A nanobody against ribosomal protein L9

The surface this nanobody covers is mostly helical: a stretch near the start of the target, the end of a later helix, and the loops that follow each. The target is 50S ribosomal protein L9 from Bacilli, possibly just one domain of it. All the structures and binding effects we discuss are computed, and none is measured.

Here is the target: MAKAERLKATLEAVTVELKAKVGADGRVFGSVSSKQVVQGLEKQAGIKIDKRKMTMDPIRSLGVTKVPVKLHHDVEAIFNVHVSEEK

And here is the starting nanobody: DVQLVESGGGLVQPGGSLRLSCAASGDTISDAAVGWYRQAPGKQRELVATILFDDTLYYADSVKGRFTISRDNAKNTVYLQMNSLRPEDTAVYYCNAIIVRSGGGVDNYWGQGTLVTVSS

Predicted starting complex, target first:
């Protein structure tokens, strides 16, 4: 069991909480970017990951998005990003 | 079943020091990911410091150079040494432990919190 497998398990226990403004139709105004996700993960859980190893589209809706990240050659984690309405 | 009990909070003057303890019972946290979080009234809970299972450390910018997280595996306890305390450090401080089980399961535990008040 490599350090990457331990980090995968740890990361999968974390939910990154982000706030976004929504338009009248309930969709996120603009989008939540991979940069915001990486920064949120570090600030909220102390876990630093390489943005280039994440696979995600910009998030345009409220709710939970599952984000894959490659931690090592054979190790991929899928962690949660929860976008809720700002205010 | 794991319990985390924080202790060491109290009232202290600006510039003072406190050491918080997070003692675990029911299972070891010797190789867990442990974090200290804090929540001031009317504010969101924020991360203060973490020590990962491989002893990788993280500190929030607001506490770097003043706070030190450490682990004592013999006592199944994690500490937060808080020096040069400021009024803005006033908050309830929470301990969090993420334990990876041998079967691959992951458990996430929180303590009840300990109040730190920094005021003259």

Numbering runs sequentially along each chain, without an antibody scheme. Substituted residues are always the binder's, and the residues they touch are the target's. At the outset, the binder's CDR loops lie along the target from K3 to A13, while its framework and CDR2 meet E42 to G46. Each round builds on the best design so far, the parent.

We begin in CDR3 with I98→W and N108→K. I98 rests on T10 and A13, and N108 grazes A13. The variant's predicted affinity rises above the parent's. W98 reaches V14 as well, and K108 hydrogen-bonds to the A13 backbone, although binder Y37 loses its bond to Q44. Either new contact could explain the gain, and both substitutions carry forward.

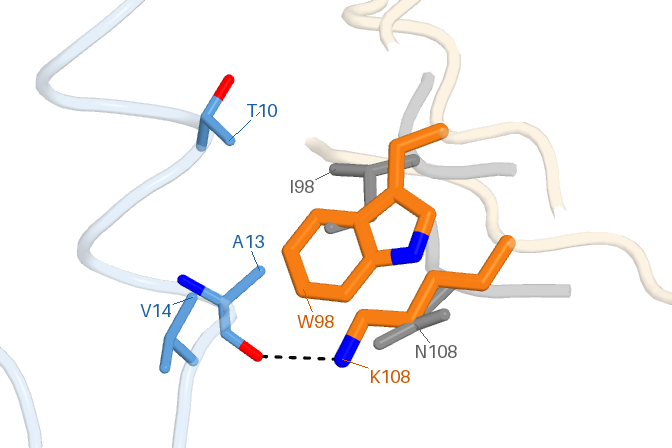
I98→W and N108→K beside target T10, A13 and V14, with old side chains gray, new ones orange and target residues blue. Dashes in these pictures mark polar contacts in a single prediction; the description keeps to bonds found in a majority of the models.

Round two tries T50→H and L52→Y in CDR2. T50 brushes A45 and G46, while L52 has no steady partner. With these substitutions, binding is predicted to be far poorer. No reliable pose emerges, perhaps because the rings crowd the target's helix end.

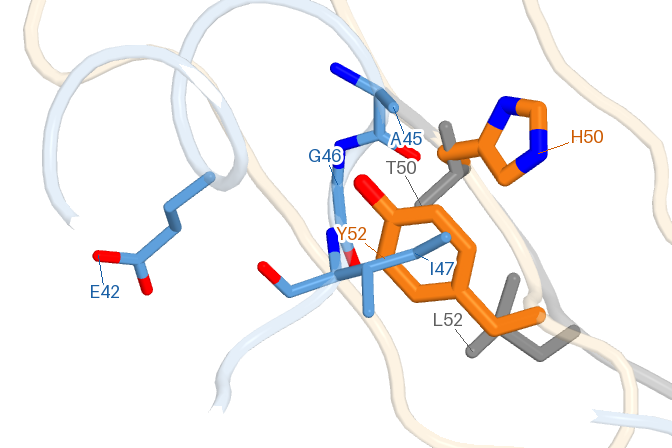
L52→Y and T50→H, overlaid on the parent's pose, near target E42, A45, G46 and I47.

Next come T50→L, F53→E, V106→F and K108→V. T50 skims A45 and G46, F53 lies on R6 and L7, V106 covers A9 and A13, and K108 bonds to A13. Against the parent, the prediction reads far worse. The variant has no dependable placement. Putting a charge against greasy L7 is one suspect among several.

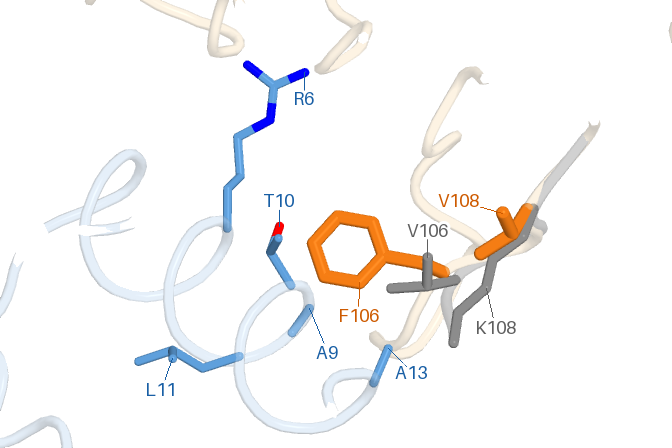
V106→F and K108→V, overlaid on the parent's pose, near target R6, A9, T10 and A13.

Round four makes V106→S and K108→A, replacing the valine on A9 and A13 and the lysine bonded to A13. This variant is predicted to bind worse. S106 gains a hydrogen bond to the A9 backbone, but A108 touches nothing steadily and W98 leaves A13. The loosened hold on A13 may be the cost.

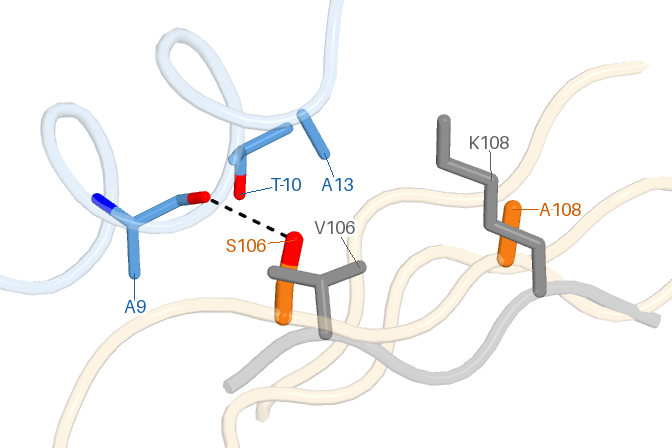
V106→S and K108→A beside target A9, T10 and A13.

Now take A33→T, W98→I and R101→Y. Of the old residues, only W98 has steady contacts, with T10, A13 and V14. Predicted affinity climbs far above the parent's. T33 and I98 both sit against T10, Y101 grazes M1, and binder Y37 and L47 recover their contacts with Q44 and K43. Compact side chains around T10 may let the framework settle, though we cannot credit any one substitution. This becomes the parent.

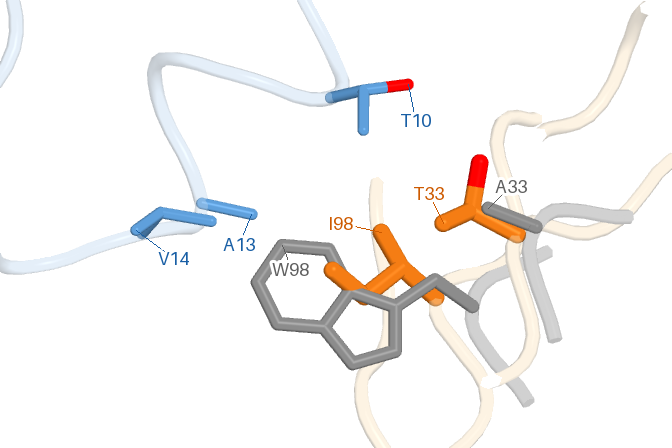
W98→I and A33→T beside target T10, A13 and V14.

Round six pairs Y58→S with G104→F. Y58 lies across E42 and G46, and G104 just reaches M1. Binding is expected to be much poorer. S58 keeps G46 but loses E42, while F104 finds E5. Serine is plausibly too small to cover what the tyrosine does.

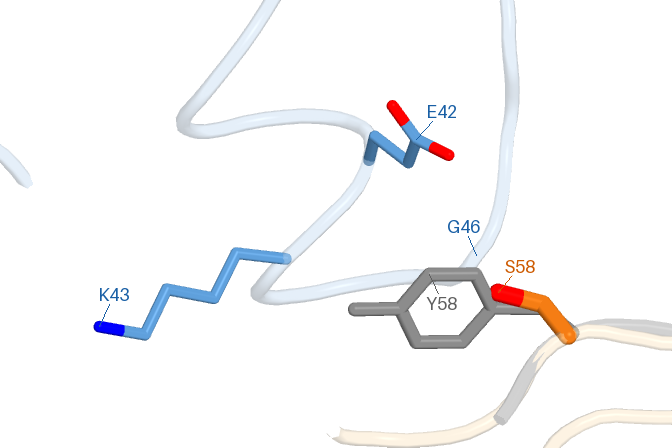
Y58→S beside target E42, K43 and G46.

Then we have I98→T and G104→Y, where I98 presses on T10 and G104 skims M1. The computed comparison with the parent comes out far worse. Neither new residue makes steady contact, and K108 no longer packs against A13. Threonine may lack the hydrophobic reach this spot needs.

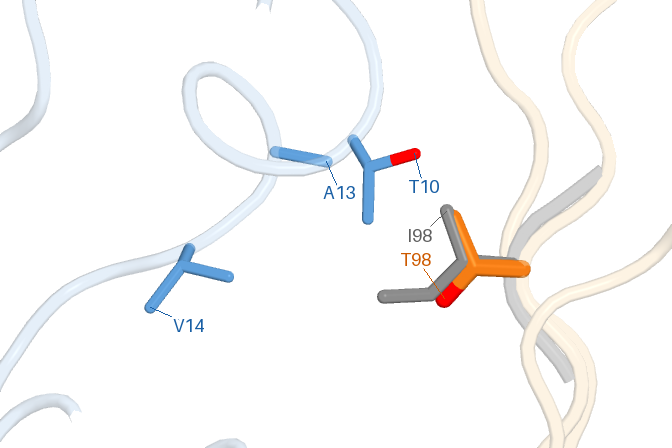
I98→T beside target T10, A13 and V14.

Round eight rewrites CDR2 with L52→T, F53→Y, D54→W and Y58→W. L52 brushes G46 and I47, F53 covers K3, R6 and L7, D54 forms a salt bridge with K3, and Y58 spans E42 and G46. The variant is expected to bind far worse. Its pose is uncertain, so we can only suspect the added bulk and the missing negative charge.

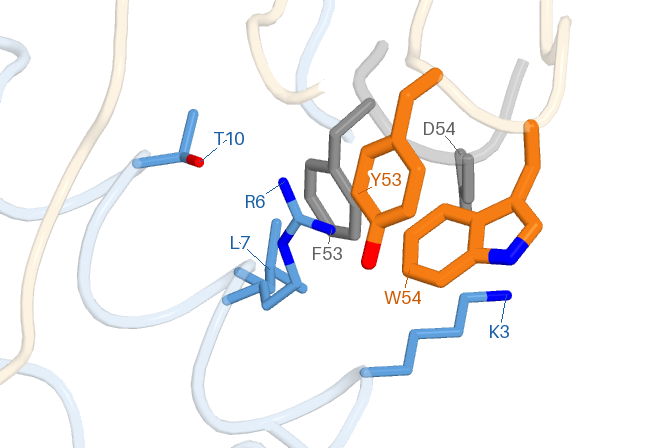
F53→Y and D54→W, overlaid on the parent's pose, near target K3, R6, L7 and T10.

Consider D31→G, T33→Q, I98→H and V100→L. D31 holds R6 through packing, a salt bridge and a backbone hydrogen bond. T33 and I98 meet T10, and V100 meets M1 and A9. Predicted affinity sinks far below the parent's. No trustworthy pose appears, possibly because so much of the fit to one helix changes at once.

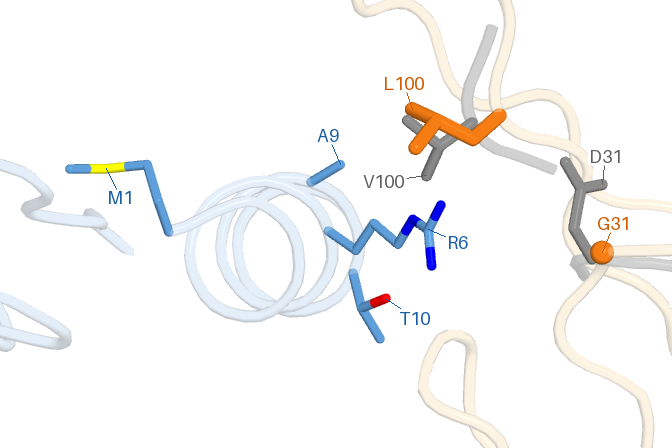
V100→L and D31→G with target M1, R6, A9 and T10.

Round ten brings T33→L, T50→M and Y58→F. T33 sits on T10, T50 in this parent hydrogen-bonds to the A45 backbone, and Y58 lies on E42 and G46. Modelled binding is much weaker. The nanobody adopts a different pose, with L33 on A9, M50 on A13 and F58 on V14. Each substitution removes a hydroxyl, and those groups may help fix the orientation.

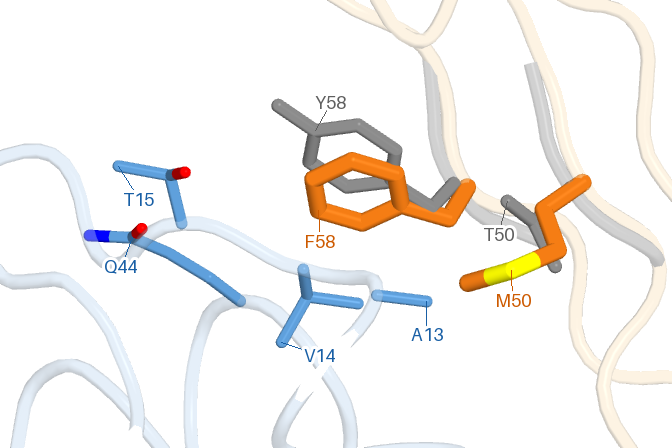
Y58→F and T50→M, with the old binder overlaid on the new pose, near target A13, V14, T15 and Q44.

We move to D54→Y, Y58→D and V100→Y. D54 pairs with K3, Y58 covers E42 and G46, and V100 touches M1 and A9. Relative to the parent, the forecast is far worse. No pose is convincing. The salt bridge cannot form, and an aspartate near E42 might be repelled.

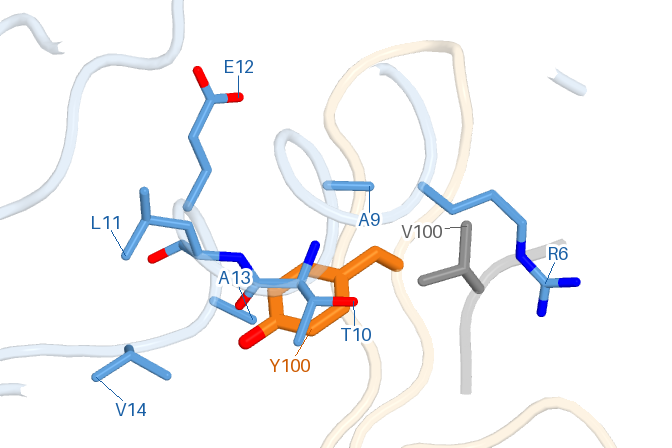
V100→Y, overlaid on the parent's pose, near target R6, A9, T10 and A13.

Round twelve combines T33→A, T50→I, F53→Y and G104→Y. T33 contacts T10, T50 bonds to A45, F53 rests on K3, R6 and L7, and G104 grazes M1. This variant is predicted to bind much less well. Y53 adds hydrogen bonds to the K3 and L7 backbone, but D54's salt bridge disappears. A33 scarcely reaches T10, I50 merely leans on A45, and Y104 finds no steady partner. The new bonds apparently cannot repay the losses.

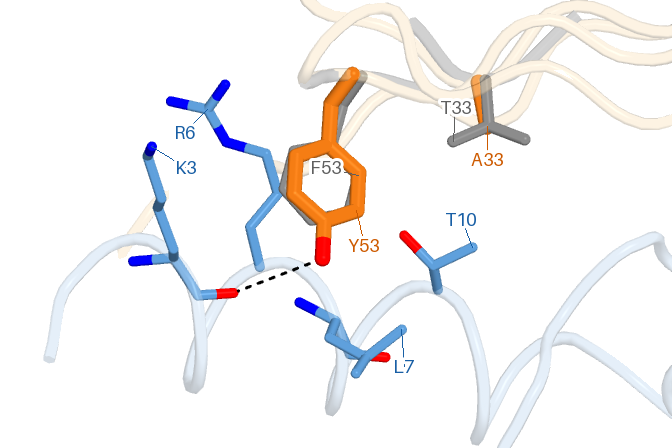
F53→Y and T33→A beside target K3, R6, L7 and T10.

Next are I98→V and Y101→V, with I98 on T10 and Y101 lightly touching M1. Modelled affinity falls below the parent's. Neither valine holds a contact, T33 slips off T10, and binder Y37 and L47 let go of Q44. Shortening isoleucine by one carbon may unsettle its neighbours, though Y101→V could contribute.

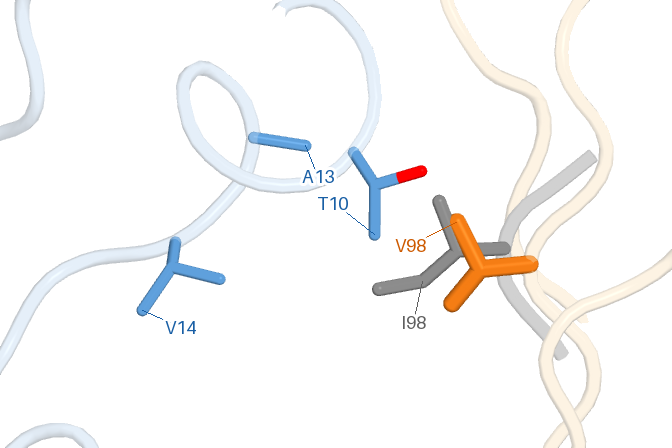
I98→V beside target T10, A13 and V14.

Round fourteen makes D31→L, S102→R, G105→S and V106→S. D31 is salt-bridged and hydrogen-bonded to R6, S102 skims M1, G105 has no steady partner, and V106 lies on A9. With these, binding is expected to be better. L31 keeps only the packing on R6, R102 has no steady contact, and S105 brushes A9. S106 both touches A9 and bonds to its backbone. I98 gains A13 and V100 gains R6, while K108 loses its packing on A13.

A closer fit along the helix may outweigh the lost salt bridge. Since V106→S also appears in round four's predicted decline, that setback may owe more to K108→A. All four substitutions carry forward.

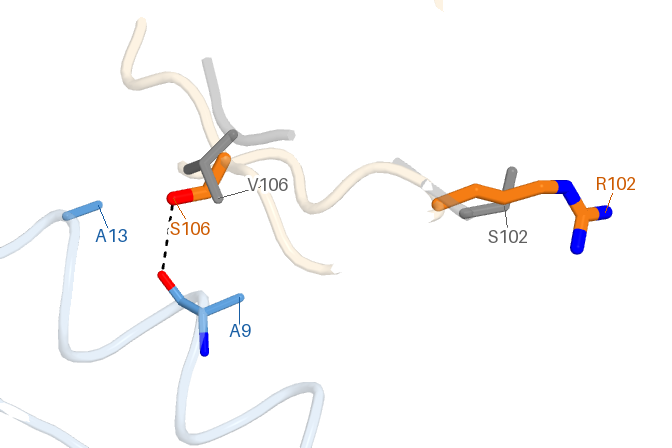
V106→S and S102→R with target A9 and A13.

From here we try L31→W, L52→H, Y58→D and G104→V. L31 rests on R6, L52 grazes G46 and I47, Y58 spans E42 and G46, and G104 now skims A9. Against the parent, the prediction is far worse. The binder finds no secure placement. Acid beside E42 is again a candidate, as is crowding.

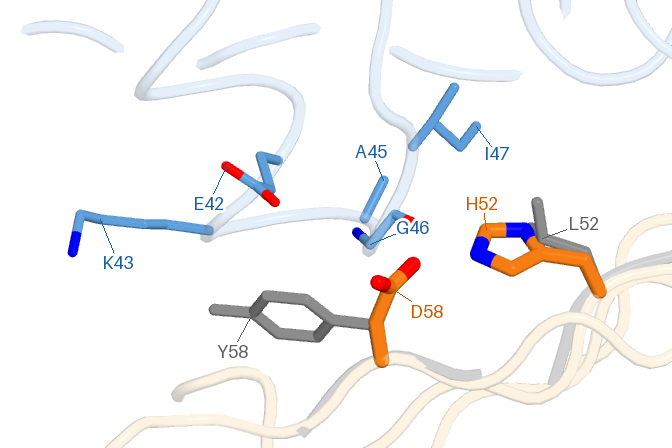
Y58→D and L52→H, overlaid on the parent's pose, near target E42, A45, G46 and I47.

Round sixteen has L31→F, F53→S and S106→T. L31 meets R6, F53 covers K3, R6 and L7, and S106 bonds to A9. The variant is computed to bind far more weakly. The pose shifts, none of the new residues makes steady contact, and V100 leaves R6. Losing the ring at 53 may remove an anchor.

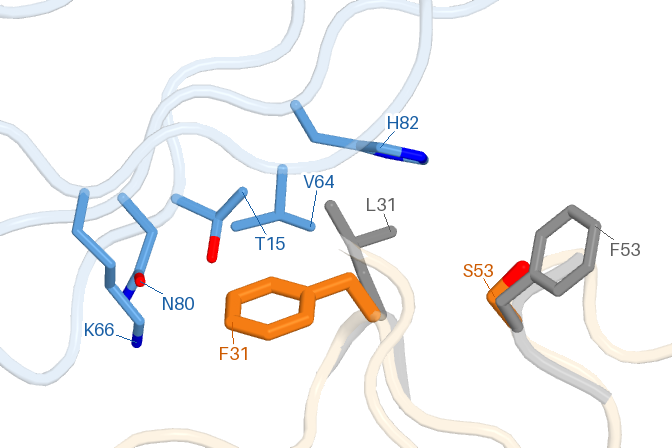
F53→S and L31→F, with the old binder overlaid on the new pose, near target T15, V64, K66, N80 and H82.

Now come L31→I, T33→D, F53→L and Y58→W. The old residues touch, in turn, R6, T10, the patch of K3, R6 and L7, and the pair E42 and G46. Expected affinity drops far below the parent's. With no credible pose, contacts cannot tell us which substitution matters.

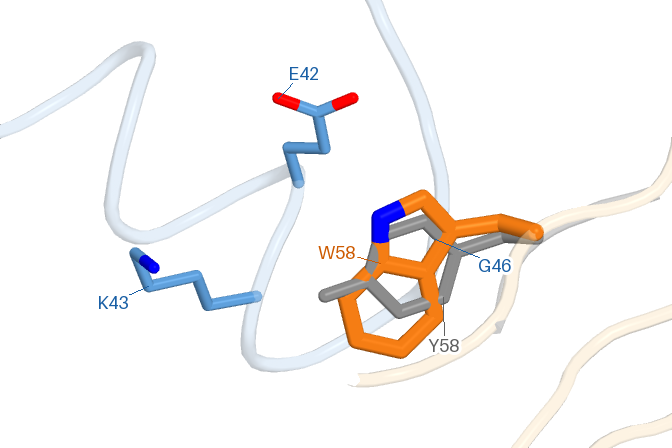
Y58→W, overlaid on the parent's pose, near target E42, K43 and G46.

Round eighteen pairs Y58→F with I98→A. Y58 lies on E42 and G46, and I98 on T10 and A13. Binding is predicted to be far poorer. F58 keeps the tyrosine's contacts, whereas A98 makes no steady ones and T50 loses its bond to A45. That points toward the gap left at 98, without clearing F58.

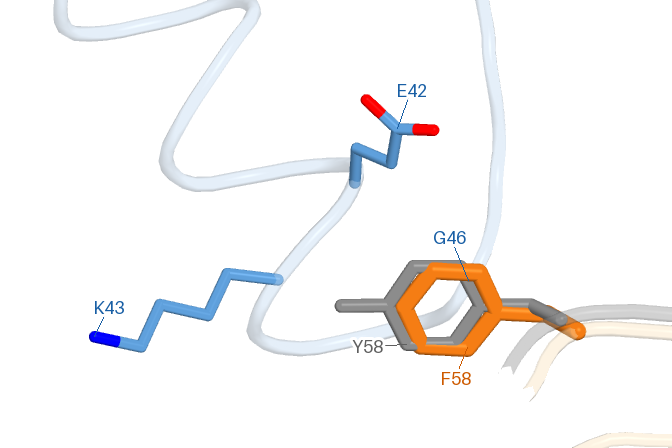
Y58→F beside target E42, K43 and G46.

Round nineteen makes I98→K and S106→I. I98 covers T10 and A13, and S106 bonds to the A9 backbone. The computed result is far worse than the parent. K98 only grazes T10 and V14, I106 trades the A9 bond for packing on A13, and T50's bond to A45 breaks. A flexible, charged lysine seems a poor replacement for snug hydrophobic packing.

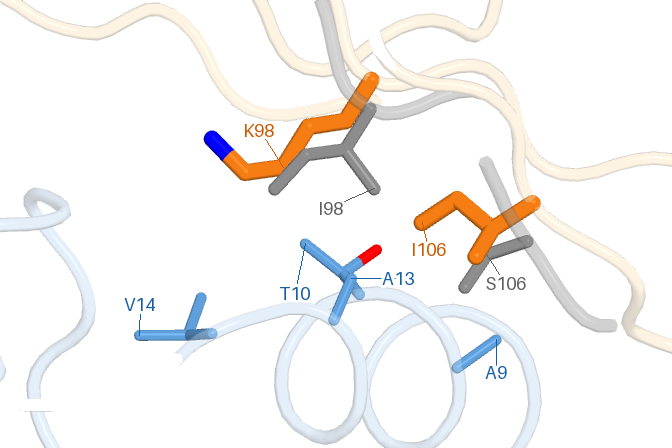
S106→I and I98→K beside target A9, T10, A13 and V14.

The best design overall is therefore round fourteen's, predicted to bind far better than the start, with a confidently modelled interface. It carries D31→L, A33→T, R101→Y, S102→R, G105→S, V106→S and N108→K.

Its sequence is: DVQLVESGGGLVQPGGSLRLSCAASGDTISLATVGWYRQAPGKQRELVATILFDDTLYYADSVKGRFTISRDNAKNTVYLQMNSLRPEDTAVYYCNAIIVYRGGSSDKYWGQGTLVTVSS

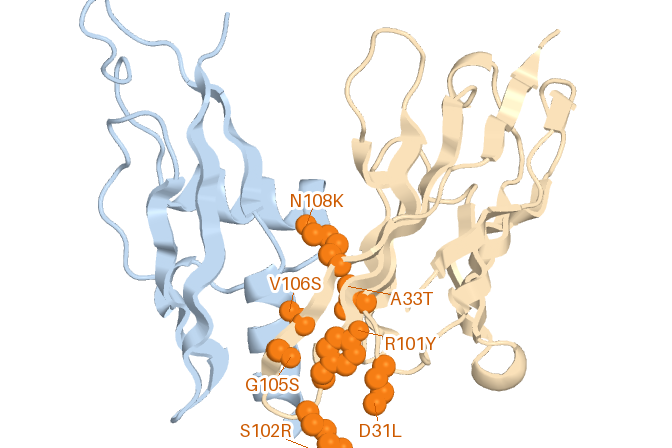
The whole final complex, target pale blue and binder pale orange, with side chains that differ from the start as orange spheres.

So what does this target want? Along its first helix, the predictions favor close, mostly hydrophobic packing: binder I98 on T10 and A13, T33 on T10, V100 on R6 and A9, and F53 across K3, R6 and L7. Either aspartate or leucine at 31 can meet R6. Around that packing they favor polar partners, with D54 opposite K3, and S106 and K108 bonding to the backbone of A9 and A13. At the later helix, they favor Y58 over E42 and G46, L47 against K43 to A45, and Y37 and T50 bonding to the backbone of Q44 and A45.

The predictions disfavor smaller or polar replacements for I98, though tryptophan is tolerated there. They also disfavor variants that enlarge T50 or G104, or replace F53, D54 or Y58. Because substitutions always come in groups, these preferences remain inferences about individual positions.